Nanobody Design Against a Paenibacillus HTH LytTR-Type Domain-Containing Protein

Target, an HTH LytTR-type domain-containing protein from Paenibacillus: MSYLSVTGNADGSAGIITVDFQDILFLKSNTNESQSILVHTRGGIYYIMGLLRYWVKALNSSGCHFSIVDRGTAVNIDNVARLDRGFKVAYFNNPSDPSSQNCTIAYHRYRLVEKELTMINPDIVIG

Starting nanobody, numbered sequentially along the chain: DVQLVESGGGLVQPGGSLRLSCAASESIMSINTMAWYRQGPGEQRELVAVINIKGKENYADSVKGRFTISRDNAKNMVYLLMSNLRPEDTAVYYCNRFNLGPWGQGTQVTVSS

Co-folded model of the target and the binder:
Amino acid sequence: MSYLSVTGNADGSAGIITVDFQDILFLKSNTNESQSILVHTRGGIYYIMGLLRYWVKALNSSGCHFSIVDRGTAVNIDNVARLDRGFKVAYFNNPSDPSSQNCTIAYHRYRLVEKELTMINPDIVIG
Amino acid sequence: DVQLVESGGGLVQPGGSLRLSCAASESIMSINTMAWYRQGPGEQRELVAVINIKGKENYADSVKGRFTISRDNAKNMVYLLMSNLRPEDTAVYYCNRFNLGPWGQGTQVTVSS
């Protein structure tokens, strides 16, 4: 089992907790704080410091399948449930779920992203 | 810092076969997913085939049924067997860990009559 140490808020004052790699849905650069990254998980949103490309590299070197799909956004491919081809959006849980989480995919890269994601995770639903 | 050296490319007629090899400078035994990518003239690099640590293979639709990826963890080798080659398979082929750099020089495959 592999875990990531994260904090409960952006400046670290809420302390450190650990999240299982399997619970991470996507990473998003924090536009409100330089070198801060939002860690979107099944259990909430947490924070790490650094650059998105650094953490994608670290997580993938540790056996994960993260891909940068838009400026400031990297998805955990293993947790993507559906790709909406029309709106170019990735969903990570049942669309009927009121807590449904999603992120956008850069329009000019969508075809490449869809191919990559579905090759890694063939259970992804297109539509 | 894993270095990867691709080889086995060449000029081949349509319908022909080639086997590409990828030699890694370090052990790949613990690496989850190894991949072959290709980049055609004026195109973005695209994922062609993947094989995970458990030996599960997946392929791009354009090559499914014609290409076979394999890995030999003991020899630190990854292979791509390409059969029934078509002109659209012309590209530089790269081997790498999934979505990680740096990239090697690749090996050129040219399918032409």

Every structure and every effect on binding described here was predicted by computation, and none was measured.

1. R97T+F98Y, both in CDR3 of the starting nanobody, was predicted to impair binding. Tyr98 kept the phenylalanine's packing against target His65, Ile77, Glu116 and Ile120 and added a hydrogen bond to Glu116, while Thr97 gave up the arginine's light touch on target Ser61. Binder Ile31 settled against target Ser62, but binder Asn32 and Asn99 lost their hydrogen bonds to the target backbone. These losses may have outweighed the new bond, and the starting sequence remained the template, the best design so far.

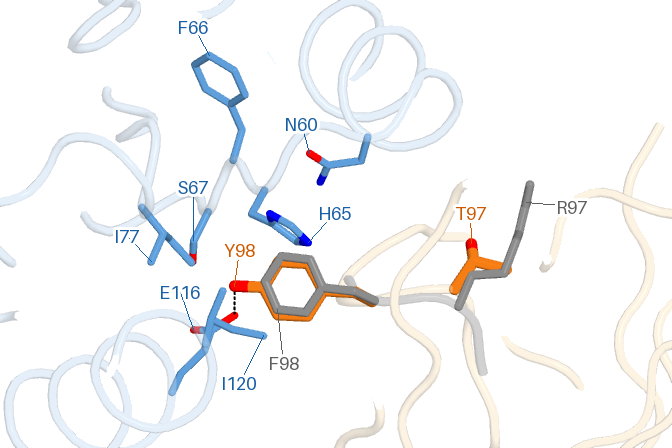
R97T+F98Y near target His65, Ile77, Glu116 and Ile120, with old side chains in gray, new ones in orange and target residues in blue. Each close-up shows one of several predicted models, with close polar atoms joined by dashes; some don't hold up in repeat predictions, and the text doesn't count them.

2. N58G, in CDR2, left predicted affinity about the same. Asn58 had hydrogen-bonded to the backbone of target Met119, a residue that glycine only grazed. The bond therefore appeared to contribute little, and the template was kept.

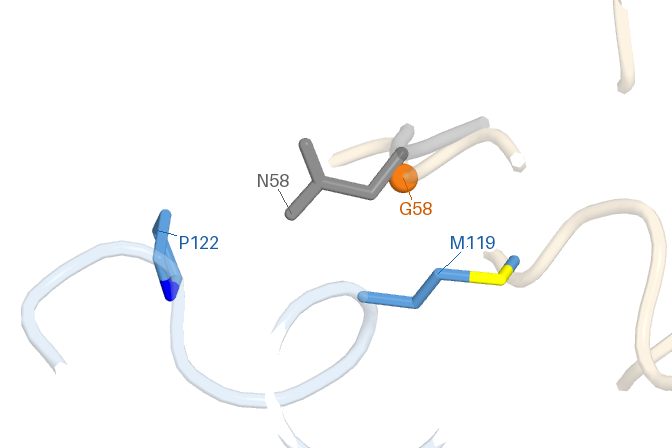
N58G beside target Met119 and Pro122.

3. F98W performed on a par with the template in silico. The larger ring retained the contacts with target His65, Ile77, Glu116 and Ile120 and also reached Phe66, while binder Gln44, in the framework, left target Leu112. The site seemed to have room for a bigger aromatic group without rewarding it, and the replacement was not adopted.

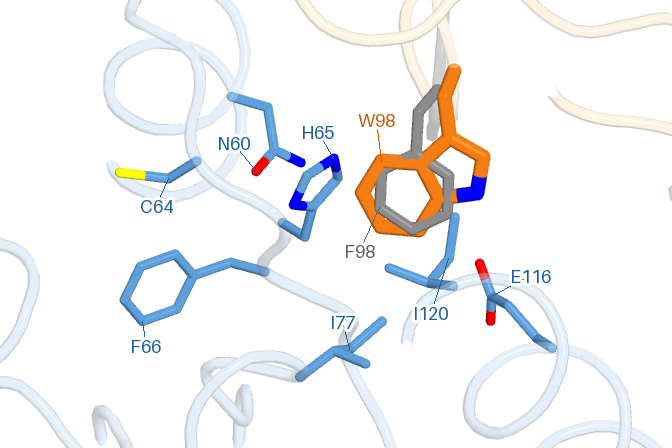
F98W among target His65, Phe66, Ile77, Glu116 and Ile120.

4. T33Y+N58V made the nanobody far less likely to bind, by the model. It removed the side chains that had hydrogen-bonded to target His65, from CDR1, and to the backbone of target Met119. No reliable complex was predicted, so the new contacts were unknown. Since the Met119 bond had been dispensable in design 2, suspicion fell on the bulky Tyr33, although Val58 could not be cleared.

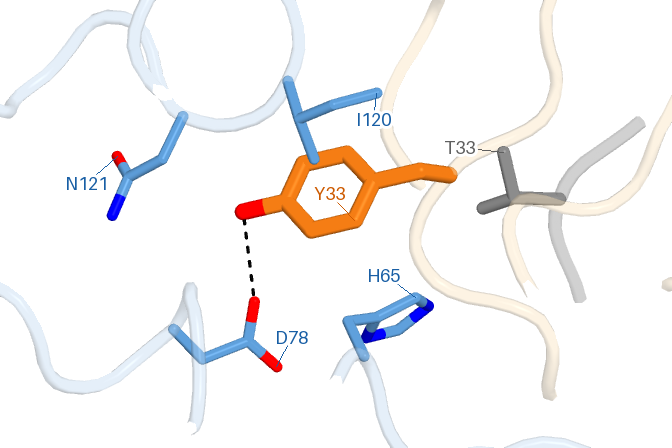
T33Y near target His65, Asp78 and Ile120.

5. N58E+N99L was computed to be unfavorable. Glu58 rested on target Met119 without the earlier hydrogen bond. Leu99, in CDR3, packed against target His65, Phe66 and Glu116, but its hydrocarbon side chain could not reproduce the asparagine's bond to the Phe66 backbone. Binder Asn32 also shifted its hydrogen bond from target Gly63 to Asn60, among other small rearrangements. The added packing apparently did not compensate for the lost polar contacts.

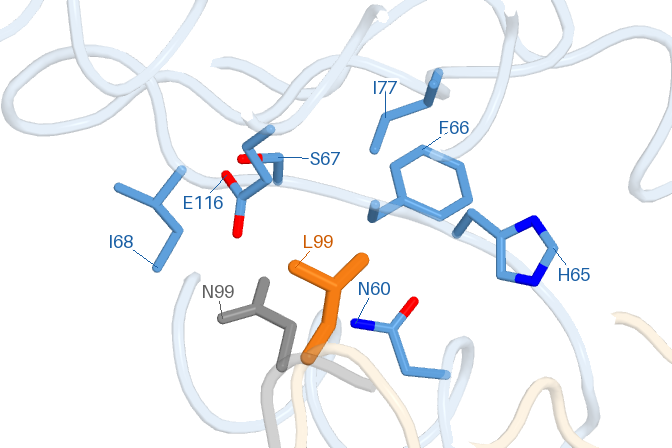
N99L near target His65, Phe66 and Glu116.

6. With T33I+Y59F, predicted affinity fell sharply. Isoleucine is branched like threonine but lacks the hydroxyl that had bonded to target His65. Tyr59, in CDR2, had only brushed target Met119, which made position 33 the likelier cause. The model could not place this nanobody with confidence, and the two effects were not separated.

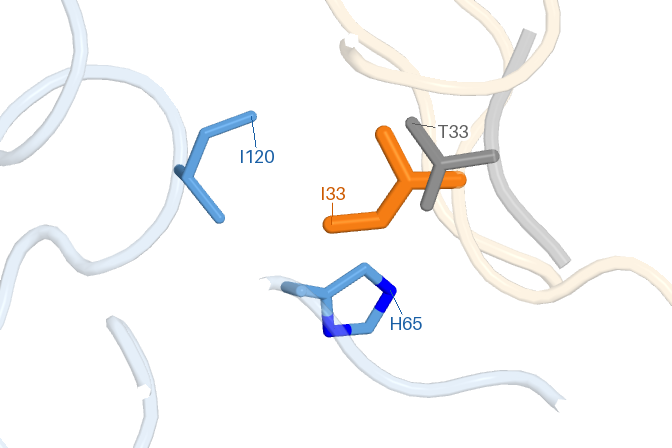
T33I beside target His65 and Ile120.

7. V50F, in CDR2, was predicted to impair binding severely. Val50 had packed against Ile120, on a target helix, and with phenylalanine no dependable binding geometry emerged. Both side chains are hydrophobic, so size and shape were the probable difficulty: a rigid ring may not fit where a compact valine lies between the two proteins.

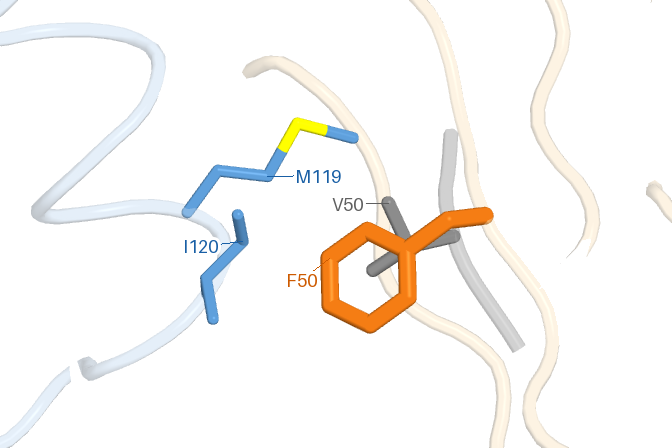
V50F facing target Met119 and Ile120.

8. L100P, in CDR3, underperformed in silico. Leu100 had lain against Lys57 and Asn60 on another target helix, whereas proline made no lasting contact. The loss of reach probably mattered, and proline may also have constrained the loop backbone.

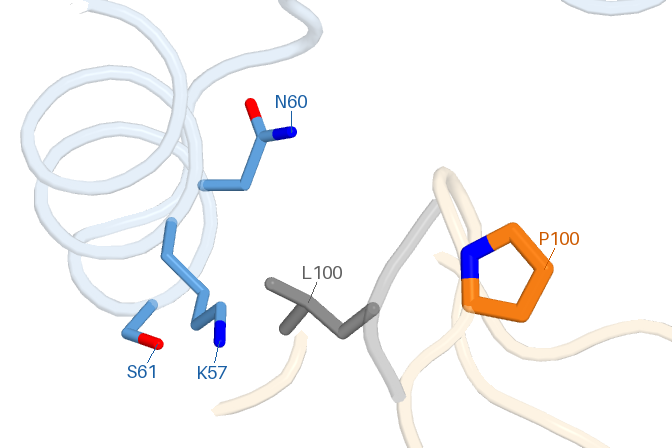
L100P near target Lys57, Asn60 and Ser61.

9. T33S+N58W was computed to be strongly unfavorable. No trustworthy complex showed what became of the former bonds to target His65 and Met119. Serine retains a hydroxyl, so either the threonine's methyl group also mattered, or tryptophan was too large at position 58, or both. The starting sequence was still the template.

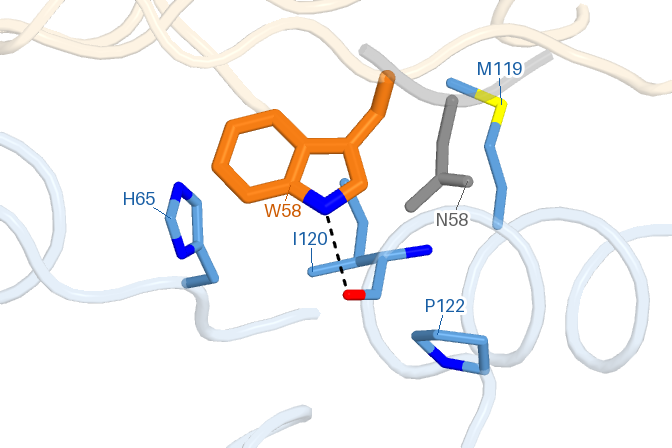
N58W near target Met119, Ile120 and Pro122.

10. N32V, in CDR1, was predicted to improve binding. Asn32 had packed on target Gly63 and hydrogen-bonded to its backbone. Valine packed on target Ser61 instead, and binder Leu100 gained contact with the same serine. A small nonpolar group at the end of this target helix seemed to be worth more than the hydrogen bond, perhaps because it costs less to remove from water. This design became the template.

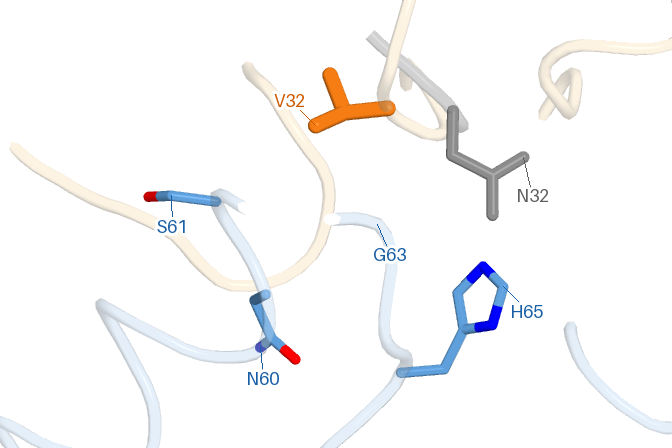
N32V near target Asn60, Ser61 and Gly63.

11. N99D+L100G lowered predicted affinity. Asp99 only skimmed target Phe66 and its neighbors, and the backbone hydrogen bond was gone, possibly because aspartate lacks the donor group of the asparagine amide. Gly100 had no side chain to maintain the packing on target Lys57, Asn60 and Ser61. Either loss could have accounted for the result, and the template was unchanged.

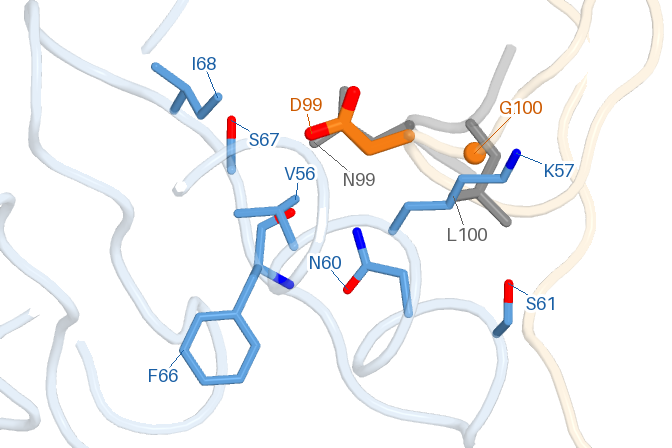
N99D+L100G near target Lys57, Asn60, Ser61 and Phe66.

12. F98Y+G101D, both in CDR3, outperformed the template in silico. Tyr98 again preserved the aromatic packing and hydrogen-bonded to target Glu116. Where Gly101 had made no stable contact, aspartate formed a salt bridge with target Lys57, although binder Gln44 lost its contact with target Leu112. Each replacement supplied a partner for a charged target side chain, so neither could be credited alone, and both were carried forward. The result suggested that the trouble in design 1 had come from R97T.

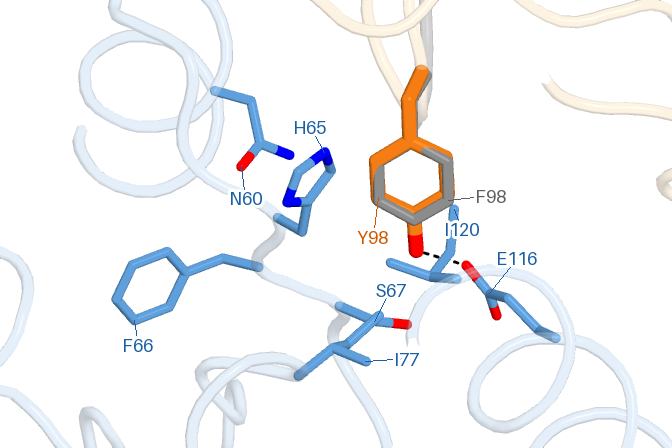
F98Y among target His65, Ile77, Glu116 and Ile120.

13. I53T+L100N made the nanobody more likely to bind, by the model. Position 53, in CDR2, had no persistent target contact before or after. Asn100 still packed on target Lys57, as leucine had, and its amide added hydrogen bonds to the Lys57 backbone and to target Ser61. Binder Asn99 gained a bond from its backbone to target Asn60, and binder Asp101 packed on Lys57. The contacts pointed to a better match with this polar helix surface, though an indirect effect of Thr53 was not excluded. Both replacements entered the template.

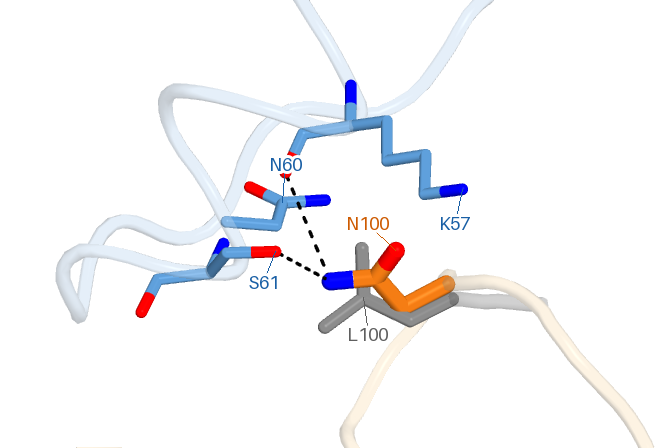
L100N beside target Lys57, Asn60 and Ser61.

14. V32E+N99M was computed to be highly unfavorable. It put a charge where valine had packed on target Ser61, and it removed the amide from Asn99, which had bonded to the backbone of target Phe66. Either change could have disrupted the interface, but the predicted complex was too uncertain to show how.

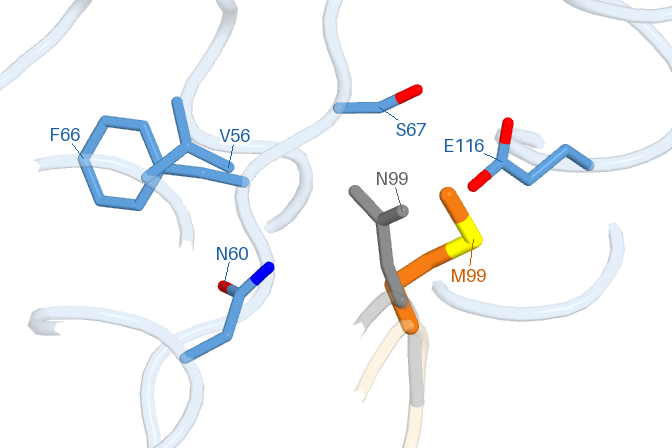
N99M near target Asn60, Phe66 and Glu116.

15. R97S caused a steep fall in predicted affinity. In the template, Arg97 now hydrogen-bonded to target Ser61, whereas the short serine made no sustained contact. Binder Asn100 lost its bond to the backbone of target Lys57, and binder Asp101 lost its packing there. New framework contacts, from binder Gln44 to target Leu112 and binder Leu47 to target Ile120, did not offset this. The arginine thus appeared to help position the rest of CDR3, consistent with design 1.

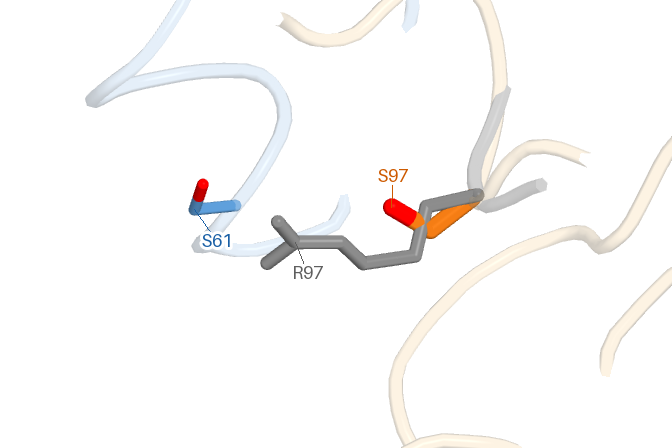
R97S near target Ser61.

16. I31L+Y98R underperformed by a wide margin in silico and gave no credible complex. Ile31, in CDR1, had only lightly touched target Ser61, Ser62 and Gly63, while Tyr98 had been central to the interface. Arginine could in principle pair with target Glu116, but it may have been a poor substitute for a ring against target Ile77 and Ile120. A contribution from Leu31 remained possible.

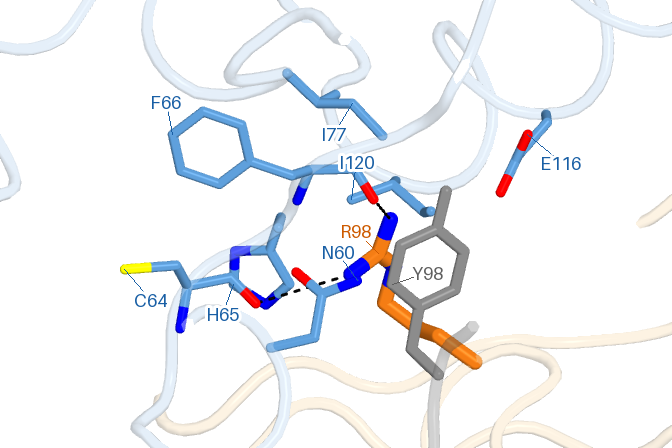
Y98R among target His65, Ile77, Glu116 and Ile120.

17. I31M had no appreciable effect on predicted binding. The isoleucine's glancing contacts with target Ser61, Ser62 and Gly63 gave way to an equally faint one with Gly63. This peripheral position seemed to tolerate a flexible hydrophobic side chain, and the template was retained.

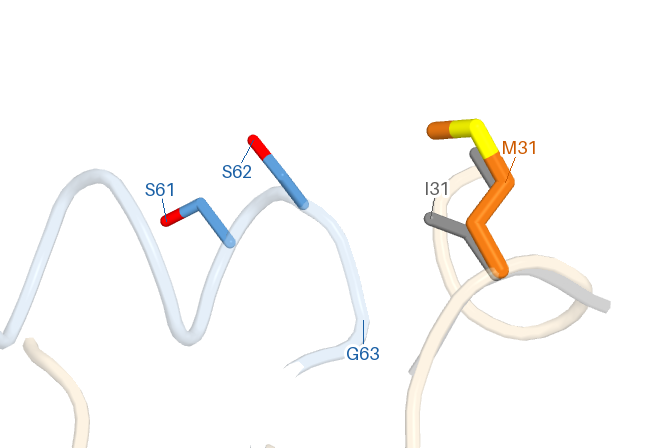
I31M near target Ser61, Ser62 and Gly63.

18. I31L+N100D made the nanobody much less likely to bind, by the model. Leu31 only grazed target Gly63, much as methionine had. Asp100 formed a salt bridge with target Lys57 but lost the asparagine's hydrogen bonds to the Lys57 backbone and Ser61. Binder Asp101 traded its packing on Lys57 for a backbone hydrogen bond, while binder Asn99 lost its bond to target Asn60 and binder Asn58 its packing on target Met119. A second negative charge beside Asp101 may have disturbed the loop, although Leu31 was never tested alone.

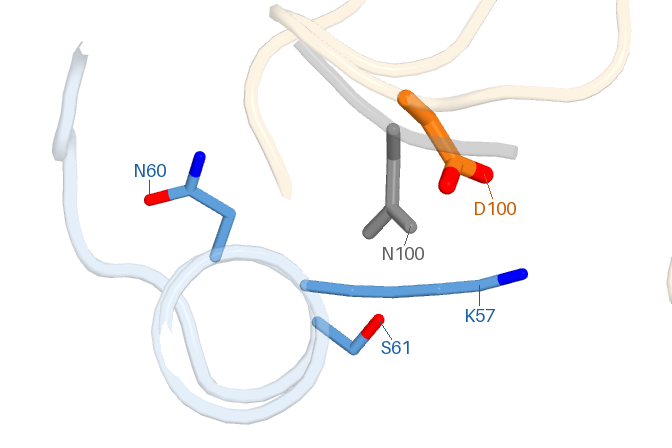
N100D beside target Lys57, Asn60 and Ser61.

The best design overall was design 13, which carried N32V+I53T+F98Y+L100N+G101D. It was predicted to bind far better than the starting nanobody, and its interface was modelled with confidence.

Final nanobody: DVQLVESGGGLVQPGGSLRLSCAASESIMSIVTMAWYRQGPGEQRELVAVINTKGKENYADSVKGRFTISRDNAKNMVYLLMSNLRPEDTAVYYCNRYNNDPWGQGTQVTVSS

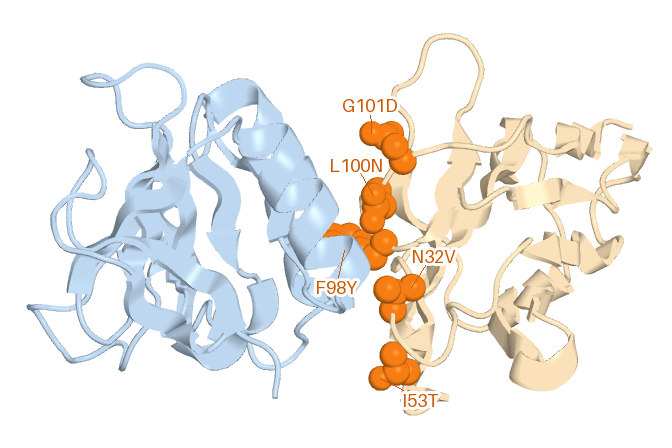
The final complex, with the target in pale blue, the binder in pale orange and the side chains that differ from the start as orange spheres.

Against this target, the predictions favored an interface carried mainly by binder positions 97 to 101. Position 98 suited an aromatic ring against target His65, Ile77, Glu116 and Ile120, and the best design used tyrosine to add a bond to Glu116. Around the target helix bearing Lys57, Asn60 and Ser61, the preferred residues were polar: Arg97 to reach Ser61, Asn99 to bond with Asn60 and the nearby Phe66 backbone, Asn100 to bond with the Lys57 backbone and Ser61, and Asp101 beside Lys57.

Outside CDR3, the predictions favored compact side chains: Val32 on target Ser61, Thr33 bonded to target His65, and Val50 on target Ile120. Framework Leu47 packed on target Glu116 and Met119 but was never varied. Binder positions 31 and 58 tolerated methionine and glycine, respectively, without gain.

The clearest things to avoid were a short side chain at binder position 97, a bulky ring at 50 and proline at 100. Designs that replaced Thr33 or Asn99, or that placed glutamate at 32, arginine at 98, or glycine or aspartate at 100, also fared poorly in the model, though each carried a second replacement. An added salt bridge or extra packing was not enough when the surrounding hydrogen bonds of CDR3 were lost.